# Design review: an antibody Fv against *Trypanosoma cruzi* H/ACA ribonucleoprotein complex subunit 2

The target is H/ACA ribonucleoprotein complex subunit 2 from *Trypanosoma cruzi*; its residues are written without a prefix: MTAEISEKAFPLAGDRLTQTILDLVQEASNAKMIKKGANEATKALNRGIADLIVLAGDTNPIEILLHLPLLCEDKNVPYVFVPSKTALGRAAQVSRNAVALAILQSENSPVSAKVQAVKLEIERLL

The starting binder is an antibody Fv, with heavy-chain residues marked H:, light-chain residues marked L:, and each chain numbered sequentially from its first residue: VH: EVQLVESGGGLVQPGGSLRLSCAASGYSITIFPVHWVRQAPGKGLEWVGMILTGRGTTRFNPNFKDRFTISADTSKNTAYLQMNSLRAEDTAVYYCATGRGGSPALAYWGQGTLVTVSS VL: DIQMTQSPSSLSASVGDRVTITCKSSQSLRTDGMVETYLAWYQQKPGKAPKLLIYWADRLESGVPSRFSGSGSGTDFTLTISSLQPEDFATYYCQQYFSKPWTFGQGTKVEIK

Backbone model:
């Protein structure tokens, strides 16, 4: 039984962009460029080190995440929902679900170009 | 279920004004955008513009710049299309529409409301 | 602005025929290095609102019969009806949602012989 995606999960990446985002998350995790969890994502935003926030749209209740879109808008940091917390957890290399994470800023990141490309695609979802 | 219902269409003289309403139910207009699309009789579809209230974003087709504005009342879950300085070529059925999760493509449409601009 | 050109403007076909409608954009509907193609197809019957058939160029909308399919990438796109049914008499529109303003093709009217 697939968990239901919240109608509050906007913007939600389509199938193919979701796979691109999940691949990016795994690459960033390998490079130690992520902070996992809603609390860690909040801290990264407040510290000004977050480059992109990824959220899971099947989080129940979704309300535990909804401060993050507001904070992202305040800090001018792009954010996007993917459909599955299970898939996001796998991409982030945790043994369980991940409902939120931050990809961190870096000038010399091996993933910097891909992060910028995804940020531009998120804008087209609006 | 997501529903969109337009209202406010009617007959108006050239140079006049009219305000259309799009009452949404089954989702929040603070989360998903509301788009306006029009269709002149016997013609194709033309995108008018959109509003996403949660981000304070409005975008317009340049063809309507300065004559049309889009606004919303989030407490009523309703978007509005204000049309000023109306011309005969603005005669059309006006639809409101929105996407669904996973795509901006317009999955939900209202029934449309007819605006006739005629002397 | 991205111009969308459909071909043909109209066609007549028999029930059971394979019908192909083409749509060409004046510029690419996919960002270099990315995977999504920002094109939709709609069906519209007289007096009714448009109905979404296909999004992301080739994804079938929920509840749309599987005889409908979309293909193409870049600037050249195709809507195919594999076996035309009487209820498929309608006008079909392509639409880009790659950049604002969003634009539609001029439409293709499909008539049953």
């Amino acid at each position: 039984m697939t968990a239901e995606i919240s109608e509050k999960a906007f913007p939600l990446a389509g199938d193919r962009l979701t796979q691109t985002i999940l691949d990016l998350v795994q690459e960033a995790s390998n490079a130690k460029m992520i902070k996992k969890g809603a609390n860690e994502a909040t801290k990264a935003l407040n510290r000004g080190i977050a480059d992109l926030i990824v959220l899971a749209g099947d989080t129940n209740p979704i309300e535990i995440l909804l401060h993050l879109p507001l904070l992202c808008e305040d800090k001018n940091v792009p954010y996007v929902f993917v459909p599955s917390k299970t898939a996001l957890g796998r991409a982030a290399q945790v043994s369980r679900n991940a409902v939120a994470l931050a990809i961190l800023q870096s000038e010399n990141s091996p993933v910097s170009a891909k992060v910028q490309a995804v940020k531009l695609e998120i804008e087209r979802l609006l | 279920e997501v529903q969109l219902v337009e209202s406010g269409g009617g007959l108006v003289q050239p140079g006049g004004s009219l305000r259309l309403s799009c009452a949404a139910s089954g989702y929040s207009i603070t989360i998903f955008p509301v788009h306006w699309v029009r269709q002149a009789p016997g013609k194709g579809l033309e995108w008018v513009g959109m509003i996403l209230t949660g981000r304070g974003t409005t975008r317009f087709n340049p063809n309507f710049k300065d004559r049309f504005t889009i606004s919303a009342d989030t407490s009523k879950n309703t978007a509005y299309l204000q049309m000023n300085s109306l011309r005969a070529e603005d005669t059309a059925v006006y639809y409101c529409a929105t996407g669904r999760g996973g795509s901006p493509a317009l999955a939900y449409w209202g029934q449309g409301t007819l605006v006739t601009v005629s002397s | 602005d991205i111009q969308m050109t459909q071909s043909p403007s109209s066609l007549s076909a028999s029930v059971g025929d394979r019908v192909t409608i083409t749509c060409k954009s004046s510029q690419s509907l996919r960002t270099d290095g990315m995977v999504e193609t920002y094109l939709a197809w709609y069906q519209q019957k007289p007096g009714k609102a448009p109905k979404l058939l296909i999004y992301w160029a080739d994804r079938l909308e929920s509840g749309v019969p599987s005889r409908f399919s979309g293909s193409g990438s870049g600037t050249d796109f195709t809507l195919t009806i594999s076996s035309l049914q009487p209820e498929d008499f309608a006008t079909y529109y392509c639409q880009q949602y790659f950049s604002k303003p969003w634009t539609f093709g001029q439409g293709t009217k499909v008539e049953i012989k």

Every structure and every change in binding described here was computed by a model; none was measured.

## L:D58G

The first mutation was in CDR-L2, where L:D58 formed a salt bridge with target R16. Glycine removed the whole side chain, and the acid with it.

Judged against the starting design, the incumbent at this point, the L:D58G variant's predicted hold on the target was looser. L:G58 had no lasting contact with the target. H:R59 picked up a salt bridge with E123, but H:R55 lost its hydrogen bond to Y79, and contacts with F10 thinned out. The likely reason is the missing negative charge opposite R16. The incumbent stayed.

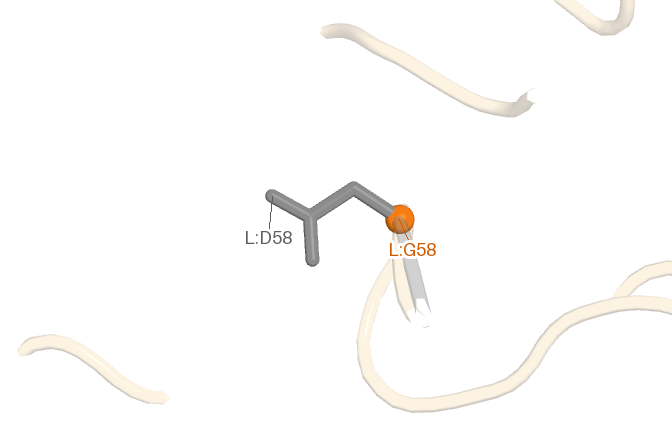
Close-up of L:D58G, with the old side chain in gray and the new one in orange, the old binder laid onto the new pose, and no target residue close enough to be drawn. In every panel, a dashed line is a polar contact in that particular model; the description keeps to bonds found in a majority of the models.

## H:G102D

H:G102 sits in CDR-H3, where it made only slight contact with L12, A13 and G14 of the target. Aspartate added a short, negatively charged side chain.

The computed result for H:G102D was weaker binding to the target. The new side chain just grazed G14 and found no charged or hydrogen-bonding partner, while L:M34 gained contact with T20. A charge placed beside a mostly nonpolar stretch of target, with nothing to pair with, probably cost more than it returned. The incumbent stayed.

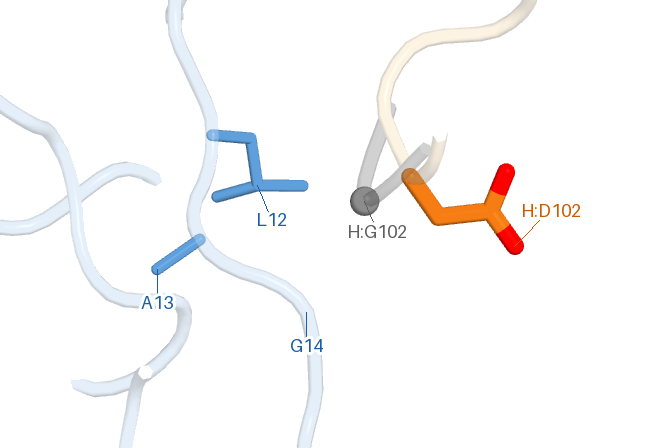
Close-up of H:G102D, old side chain gray and new one orange, with target residues L12, A13 and G14 in blue.

## H:Y27D + H:S103T

This round changed two heavy-chain residues. H:Y27, in CDR-H1, had no lasting contact with the target, and H:S103, in CDR-H3, only brushed L12.

So here was the deal with the H:Y27D + H:S103T variant: it was predicted to bind the target about the same. H:D27 formed a salt bridge with K8, and H:R100 formed one with E7. Against that, H:R55 lost its salt bridge with E73, H:I31 and H:L52 lost contact with F10, and H:T103 touched nothing steadily. The new charge pairs may simply have offset those losses. With no predicted gain, the pair was not carried forward.

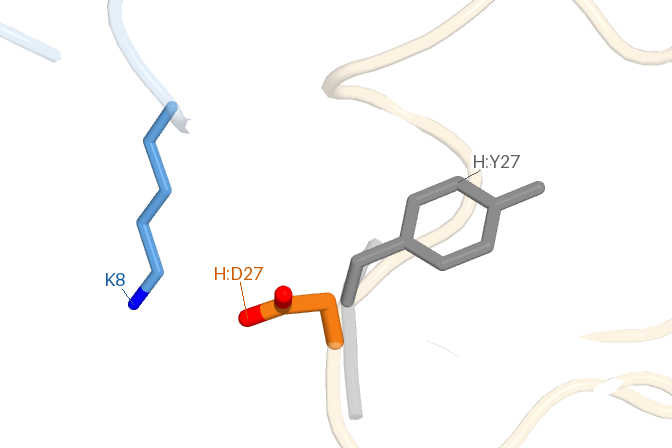
Close-up of H:Y27D, old side chain gray and new one orange, with the old binder laid onto the new pose and target residue K8 in blue.

## H:G101D + L:D58S

H:G101, in CDR-H3, lightly touched L12. L:D58, as before, held R16 through a salt bridge; serine kept a small polar group there but no charge.

Versus the incumbent, the H:G101D + L:D58S variant was probably the weaker binder, according to the model. H:D101 now lay against L12, and L:S58 made only slight contact with R16. Losing the charge opposite R16 is a plausible cause, in keeping with L:D58G, but the round could not separate it from the effect of the acid at H:101. The incumbent stayed.

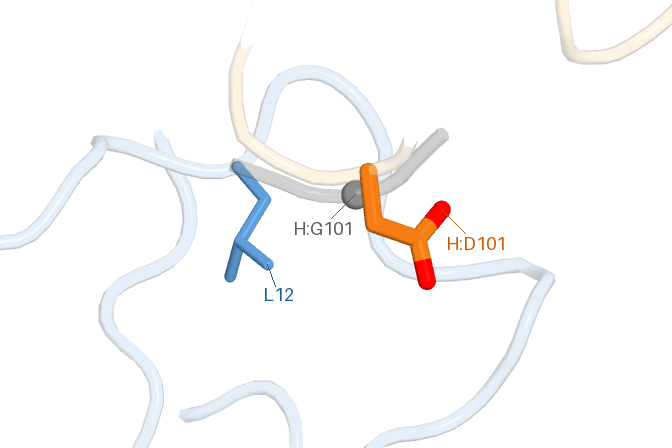
Close-up of H:G101D, old side chain gray and new one orange, with target residue L12 in blue.

## L:D58S + L:K100R

L:D58S appeared again, this time with a mutation in CDR-L3. The side chain of L:K100 hydrogen-bonded to the backbone of L126, near the end of the target chain. Arginine kept the positive charge on a larger group.

After L:D58S + L:K100R, the binder was expected to show a loss in affinity relative to the incumbent. L:R100 kept the bond to L126 and added a salt bridge and a backbone hydrogen bond at E123. L:S58 had no lasting contact, and H:R55 lost its salt bridge with E73. Giving up the L:D58 charge again fits the result, though L:K100R was never tested alone. The incumbent stayed.

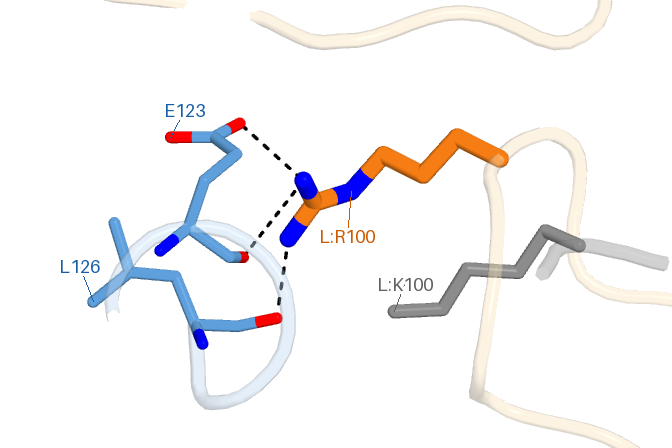
Close-up of L:K100R, old side chain gray and new one orange, with target residues E123 and L126 in blue.

## H:F32H

H:F32, in CDR-H1, rested against F10 of the target. Histidine is also an aromatic ring, but a smaller and more polar one.

Judged against the incumbent, the H:F32H variant's predicted hold on the target was firmer. H:H32 kept its contact with F10 and added a side-chain hydrogen bond to the backbone of E7. H:R59 also gained a salt bridge with E123. A ring that can both stack against a hydrophobic residue and hydrogen-bond probably suits this spot better than a purely greasy one. H:F32H was carried forward and became the incumbent.

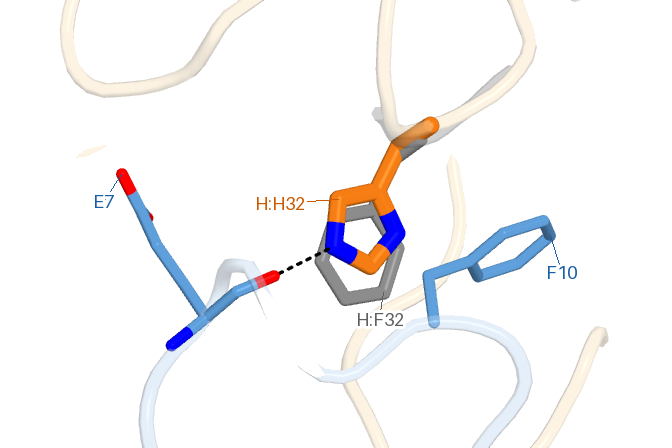
Close-up of H:F32H, old side chain gray and new one orange, with target residues E7 and F10 in blue.

## L:E36D + L:F98W

Both mutations were in the light chain. L:E36, in CDR-L1, lay against R16 and hydrogen-bonded through its side chain to the backbone of R16 and L17. L:F98, in CDR-L3, covered R124 and bonded to it through its own backbone.

Computed for L:E36D + L:F98W: far weaker binding to the target. Both new residues kept the listed contacts of the old ones. The losses came elsewhere, in the salt bridges from L:D58 to R16 and from H:R59 to E123. A shorter acid and a bulkier ring may have disturbed the fit around them, but the contacts don't say which mattered. The incumbent stayed.

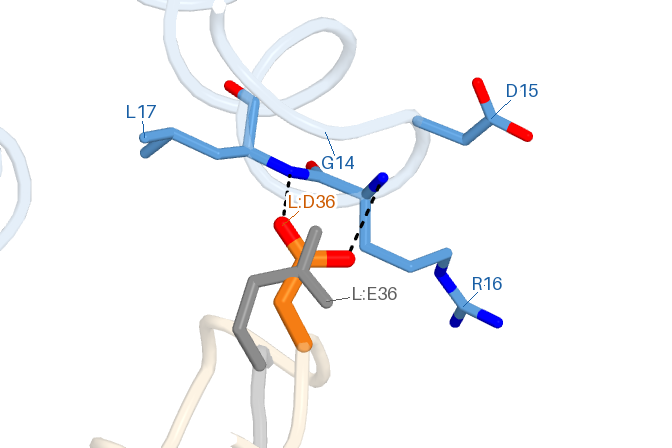
Close-up of L:E36D, old side chain gray and new one orange, with target residues G14, D15, R16 and L17 in blue.

## H:G102F + L:F98D

H:G102 still made only slight contact with L12, A13 and G14, and L:F98 still covered R124. One mutation added a large aromatic ring, and the other replaced a ring with an acid.

So here was the deal with the H:G102F + L:F98D variant: it was predicted to bind the target far worse. H:F102 lay against L12, and L:D98 formed a salt bridge with R124 while keeping the backbone bond. Even so, L:T31 lost its hydrogen bond to E121, and L:V35 lost contact with R16. The new salt bridge evidently did not make up for the rest of the change, whichever mutation did the harm. The incumbent stayed.

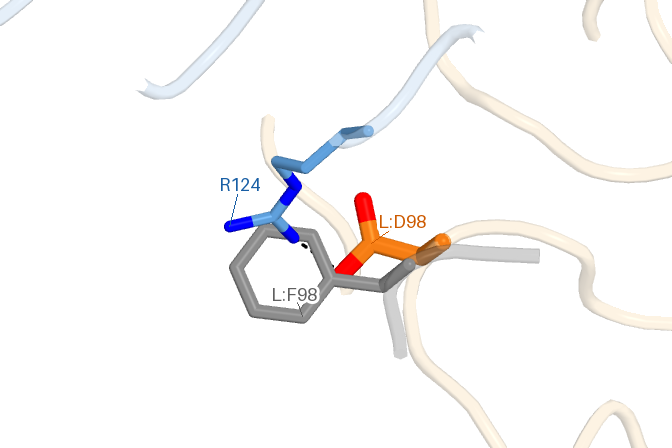
Close-up of L:F98D, old side chain gray and new one orange, with target residue R124 in blue.

## L:Y38N

L:Y38, in CDR-L1, hydrogen-bonded to E121 and laid its ring against R124. Asparagine is polar but much smaller, and has no ring.

Versus the incumbent, the L:Y38N variant was probably the weaker binder by a large margin, on the model's estimate. L:N38 made only glancing contact with E121 and R124, and the hydrogen bond was gone. As a lone mutation, this points to position 38 itself, and the likely reason is the loss of the tyrosine's size and aromatic surface. The incumbent stayed.

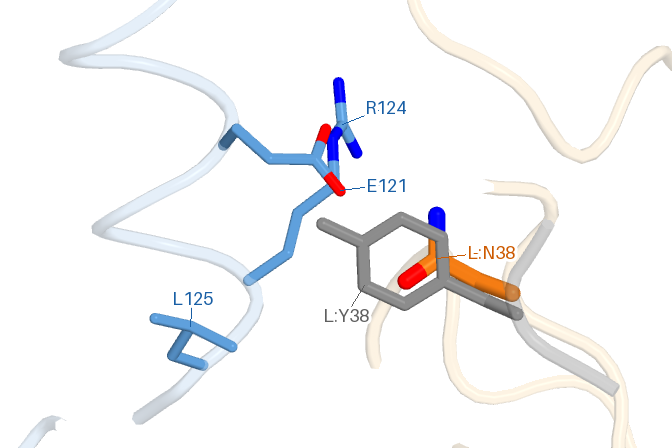
Close-up of L:Y38N, old side chain gray and new one orange, with target residues E121, R124 and L125 in blue.

## L:T31D + L:M34F

Both residues are in CDR-L1 and both met E121, L:T31 through a hydrogen bond and L:M34 through side-chain contact.

After L:T31D + L:M34F, the binder was expected to show a large loss in affinity relative to the incumbent. L:F34 reached a broad patch made up of L17, T20, A117, V118 and E121. L:D31 formed a salt bridge with R124 but sat close to E121, which carries the same negative charge. That repulsion is a reasonable suspect, though the two mutations were not separated. The incumbent stayed.

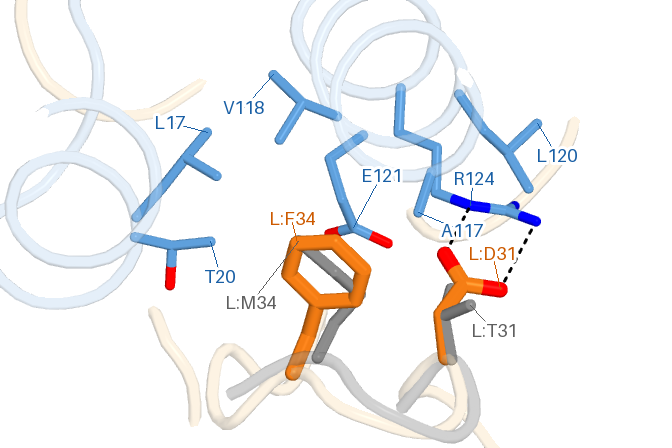
Close-up of L:T31D and L:M34F, old side chains gray and new ones orange, with target residues L17, T20, A117, V118, L120, E121 and R124 in blue.

## H:G102S + L:V35L

H:G102 kept its slight contact with L12, A13 and G14. L:V35, in CDR-L1, lay against R16. Serine added a small polar group, and leucine a longer hydrophobic one.

Judged against the incumbent, the H:G102S + L:V35L variant's predicted hold on the target was firmer. L:L35 moved its contact to L17 and E121, the backbone of L:G33 bonded to R16, and L:E36 added a bond to the backbone of D15. H:S102 just touched L12. The salt bridges from L:D58 to R16 and from H:R59 to E123 disappeared. Leucine's extra reach toward L17 probably helped, but the gain belongs to the pair. Both mutations were carried forward into a new incumbent.

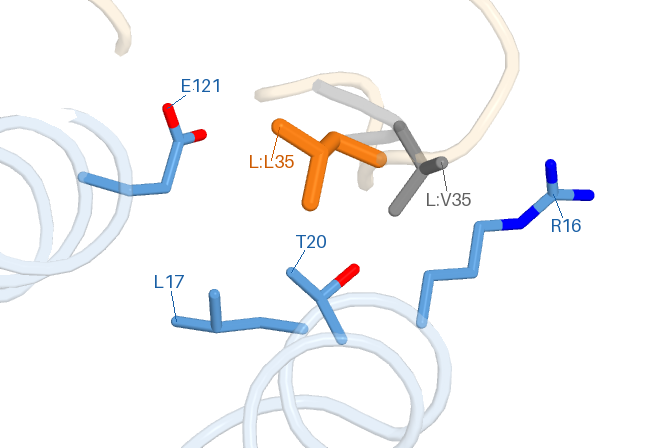
Close-up of L:V35L, old side chain gray and new one orange, with target residues R16, L17, T20 and E121 in blue.

## L:Y38F

L:Y38 hydrogen-bonded to E121 and rested against E121 and R124. Phenylalanine kept the ring and removed only the hydroxyl.

Computed for L:Y38F: far weaker binding to the target. L:F38 touched R124 and L125 but no longer bonded to E121. Contacts far from the mutation also went, including the H:H32 bond to E7 and the H:R55 salt bridge with E73. The lost hydroxyl may have contributed, but the contacts alone don't settle how much. The incumbent stayed.

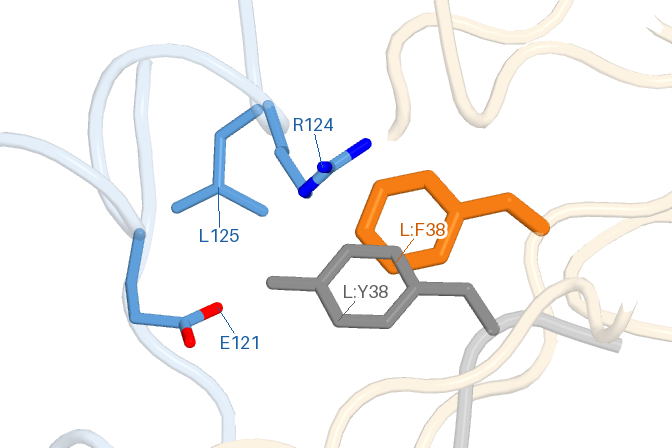
Close-up of L:Y38F, old side chain gray and new one orange, with target residues E121, R124 and L125 in blue.

## H:S28T + L:T31V

H:S28, in CDR-H1, had no lasting contact with the target. L:T31 hydrogen-bonded to E121; valine is close to threonine in size but has no hydroxyl.

So here was the deal with the H:S28T + L:T31V variant: it was predicted to bind the target far worse. H:T28 still touched nothing steadily. L:V31 stayed against E121 without the hydrogen bond, and the bonds from H:H32 to E7 and from L:G33 to R16 were lost too. A hydrophobic group facing an acid is a likely part of the cause, though H:S28T was not ruled out. The incumbent stayed.

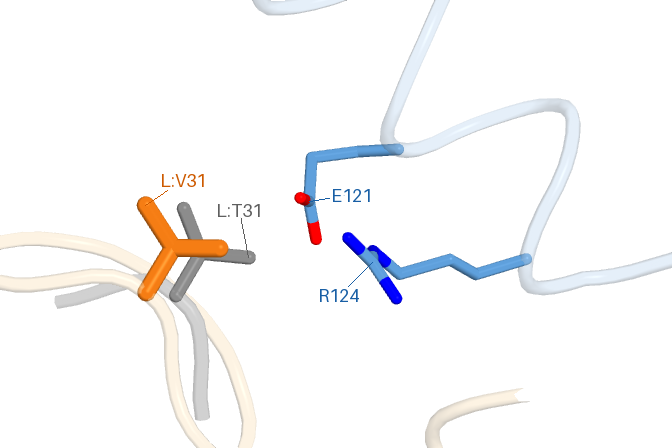
Close-up of L:T31V, old side chain gray and new one orange, with target residues E121 and R124 in blue.

## H:G101K

H:G101 made slight contact with E7 and L12. Lysine brought a long, positively charged side chain to a target loop that carries an acid.

Versus the incumbent, the H:G101K variant was probably the weaker binder, the model suggested. H:K101 formed a salt bridge with E7 and touched I5, S6 and L12, while H:L52 lost its contact with F10. The contacts don't explain the result, since far more were gained than lost. The incumbent stayed.

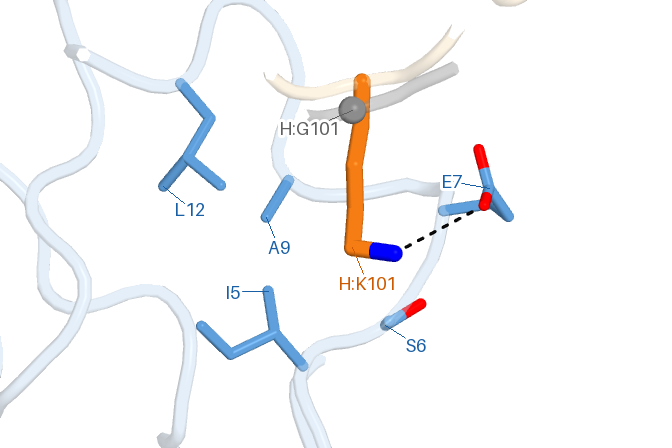
Close-up of H:G101K, old side chain gray and new one orange, with target residues I5, S6, E7, A9 and L12 in blue.

## H:G54R

H:G54, in CDR-H2, lightly touched E73. Its neighbor H:R55 already held E73 through a salt bridge and lay against Y79 and L126.

After H:G54R, the binder was expected to show parity in affinity with the incumbent. H:R54 hydrogen-bonded to Y79 and to the backbone of F10, and lay against P69 and E73. H:R55 gained a salt bridge with E123 but came away from Y79 and L126, and H:L52 lost F10. The second arginine seems to have traded contacts rather than added to them. It was not carried forward.

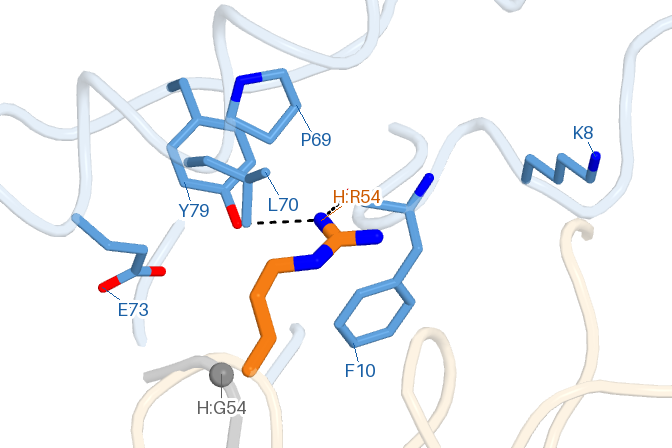
Close-up of H:G54R, old side chain gray and new one orange, with target residues K8, F10, P69, L70, E73 and Y79 in blue.

## L:F98E + L:S99E

These neighbors are in CDR-L3. L:F98 covered R124 and bonded to it through its backbone, while L:S99 only brushed R124. Two acids now faced that arginine.

Judged against the incumbent, the L:F98E + L:S99E variant's predicted hold on the target was far looser. L:E98 formed a salt bridge with R124 but lost the backbone bond, and L:E99 made no lasting contact. H:R55 also lost its salt bridge with E73. As with L:F98D, pairing charges at R124 did not offset the loss of the aromatic ring, though here too a second mutation was present. The incumbent stayed.

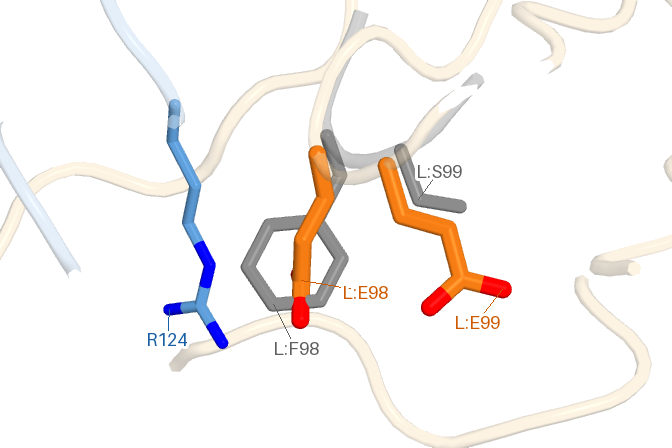
Close-up of L:F98E and L:S99E, old side chains gray and new ones orange, with target residue R124 in blue.

## L:T37I + L:Y38F

L:Y38F returned, now beside L:T37I. L:T37 had no lasting contact with the target, while L:Y38 still bonded to E121 and rested against R124.

Computed for L:T37I + L:Y38F: essentially unaltered binding to the target. L:I37 touched nothing steadily. L:F38 lay against E121, R124 and L125 without the hydrogen bond, and the H:H32 bond to E7 was lost again. The contacts don't show why this pair held level when L:Y38F alone fell so far. The ring's contact with E121, absent in the single mutant, may be part of it. The pair was not carried forward.

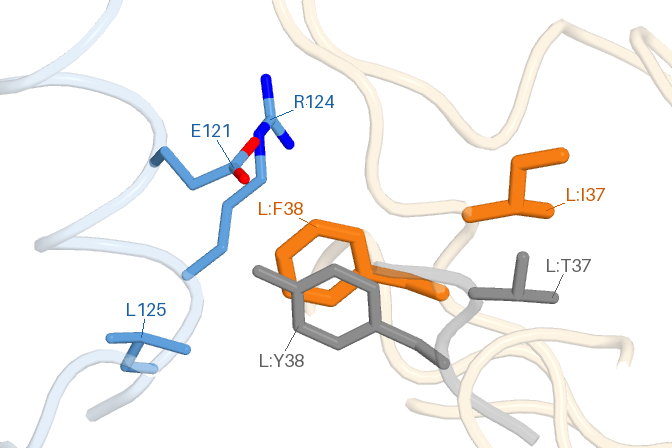
Close-up of L:T37I and L:Y38F, old side chains gray and new ones orange, with target residues E121, R124 and L125 in blue.

## The final design

The overall best was the incumbent built from H:F32H, H:G102S and L:V35L. It was predicted to bind far better than the starting design: VH: EVQLVESGGGLVQPGGSLRLSCAASGYSITIHPVHWVRQAPGKGLEWVGMILTGRGTTRFNPNFKDRFTISADTSKNTAYLQMNSLRAEDTAVYYCATGRGSSPALAYWGQGTLVTVSS VL: DIQMTQSPSSLSASVGDRVTITCKSSQSLRTDGMLETYLAWYQQKPGKAPKLLIYWADRLESGVPSRFSGSGSGTDFTLTISSLQPEDFATYYCQQYFSKPWTFGQGTKVEIK

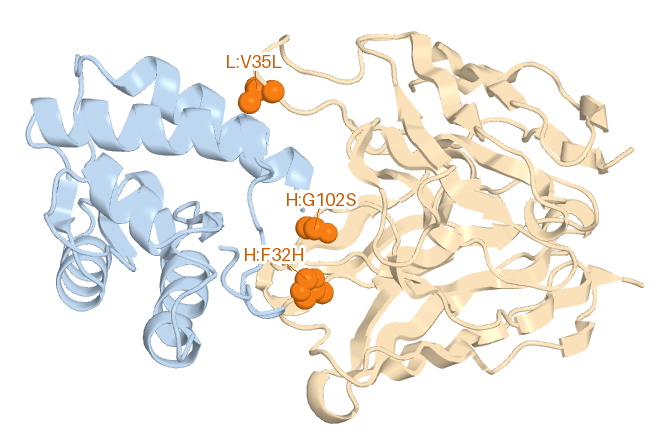
The whole final complex, with the target in pale blue, the binder in pale orange, and the side chains that differ from the start shown as orange spheres.

## What this target wants from a binder

On the heavy chain, the predictions favor a compact, mostly hydrophobic group around F10, made up of H:I31, H:P33 and H:L52. At H:32 they favor an aromatic ring that can also hydrogen-bond, as histidine does with the backbone of E7. H:R55 serves E73, and a second arginine beside it brought no predicted gain. In CDR-H3, small residues look safest at H:101 and H:102. Every charged residue tried there came with weaker predicted binding, even when it formed a salt bridge.

On the light chain, the helix containing E121 and R124 favors a small hydroxyl residue at L:31 and a large aromatic one at L:38. Tyrosine is the safer choice at L:38, since phenylalanine held level only alongside L:T37I. At L:98, phenylalanine is favored over acids and tryptophan, though each replacement was tested with a partner. Leucine at L:35 looks favorable near L17, with credit shared with H:G102S. L:E36 is worth keeping for its bonds to the D15–L17 backbone, although its shorter relative was tested only in a pair.

L:D58 deserves caution. Removing its charge went with weaker predicted binding each time, yet the final model no longer shows its salt bridge with R16. The broader pattern is that a new salt bridge was a poor guide to predicted gains here. The predictions favor keeping the aromatic and hydrogen-bonding contacts first, and adding charge only where it displaces none of them.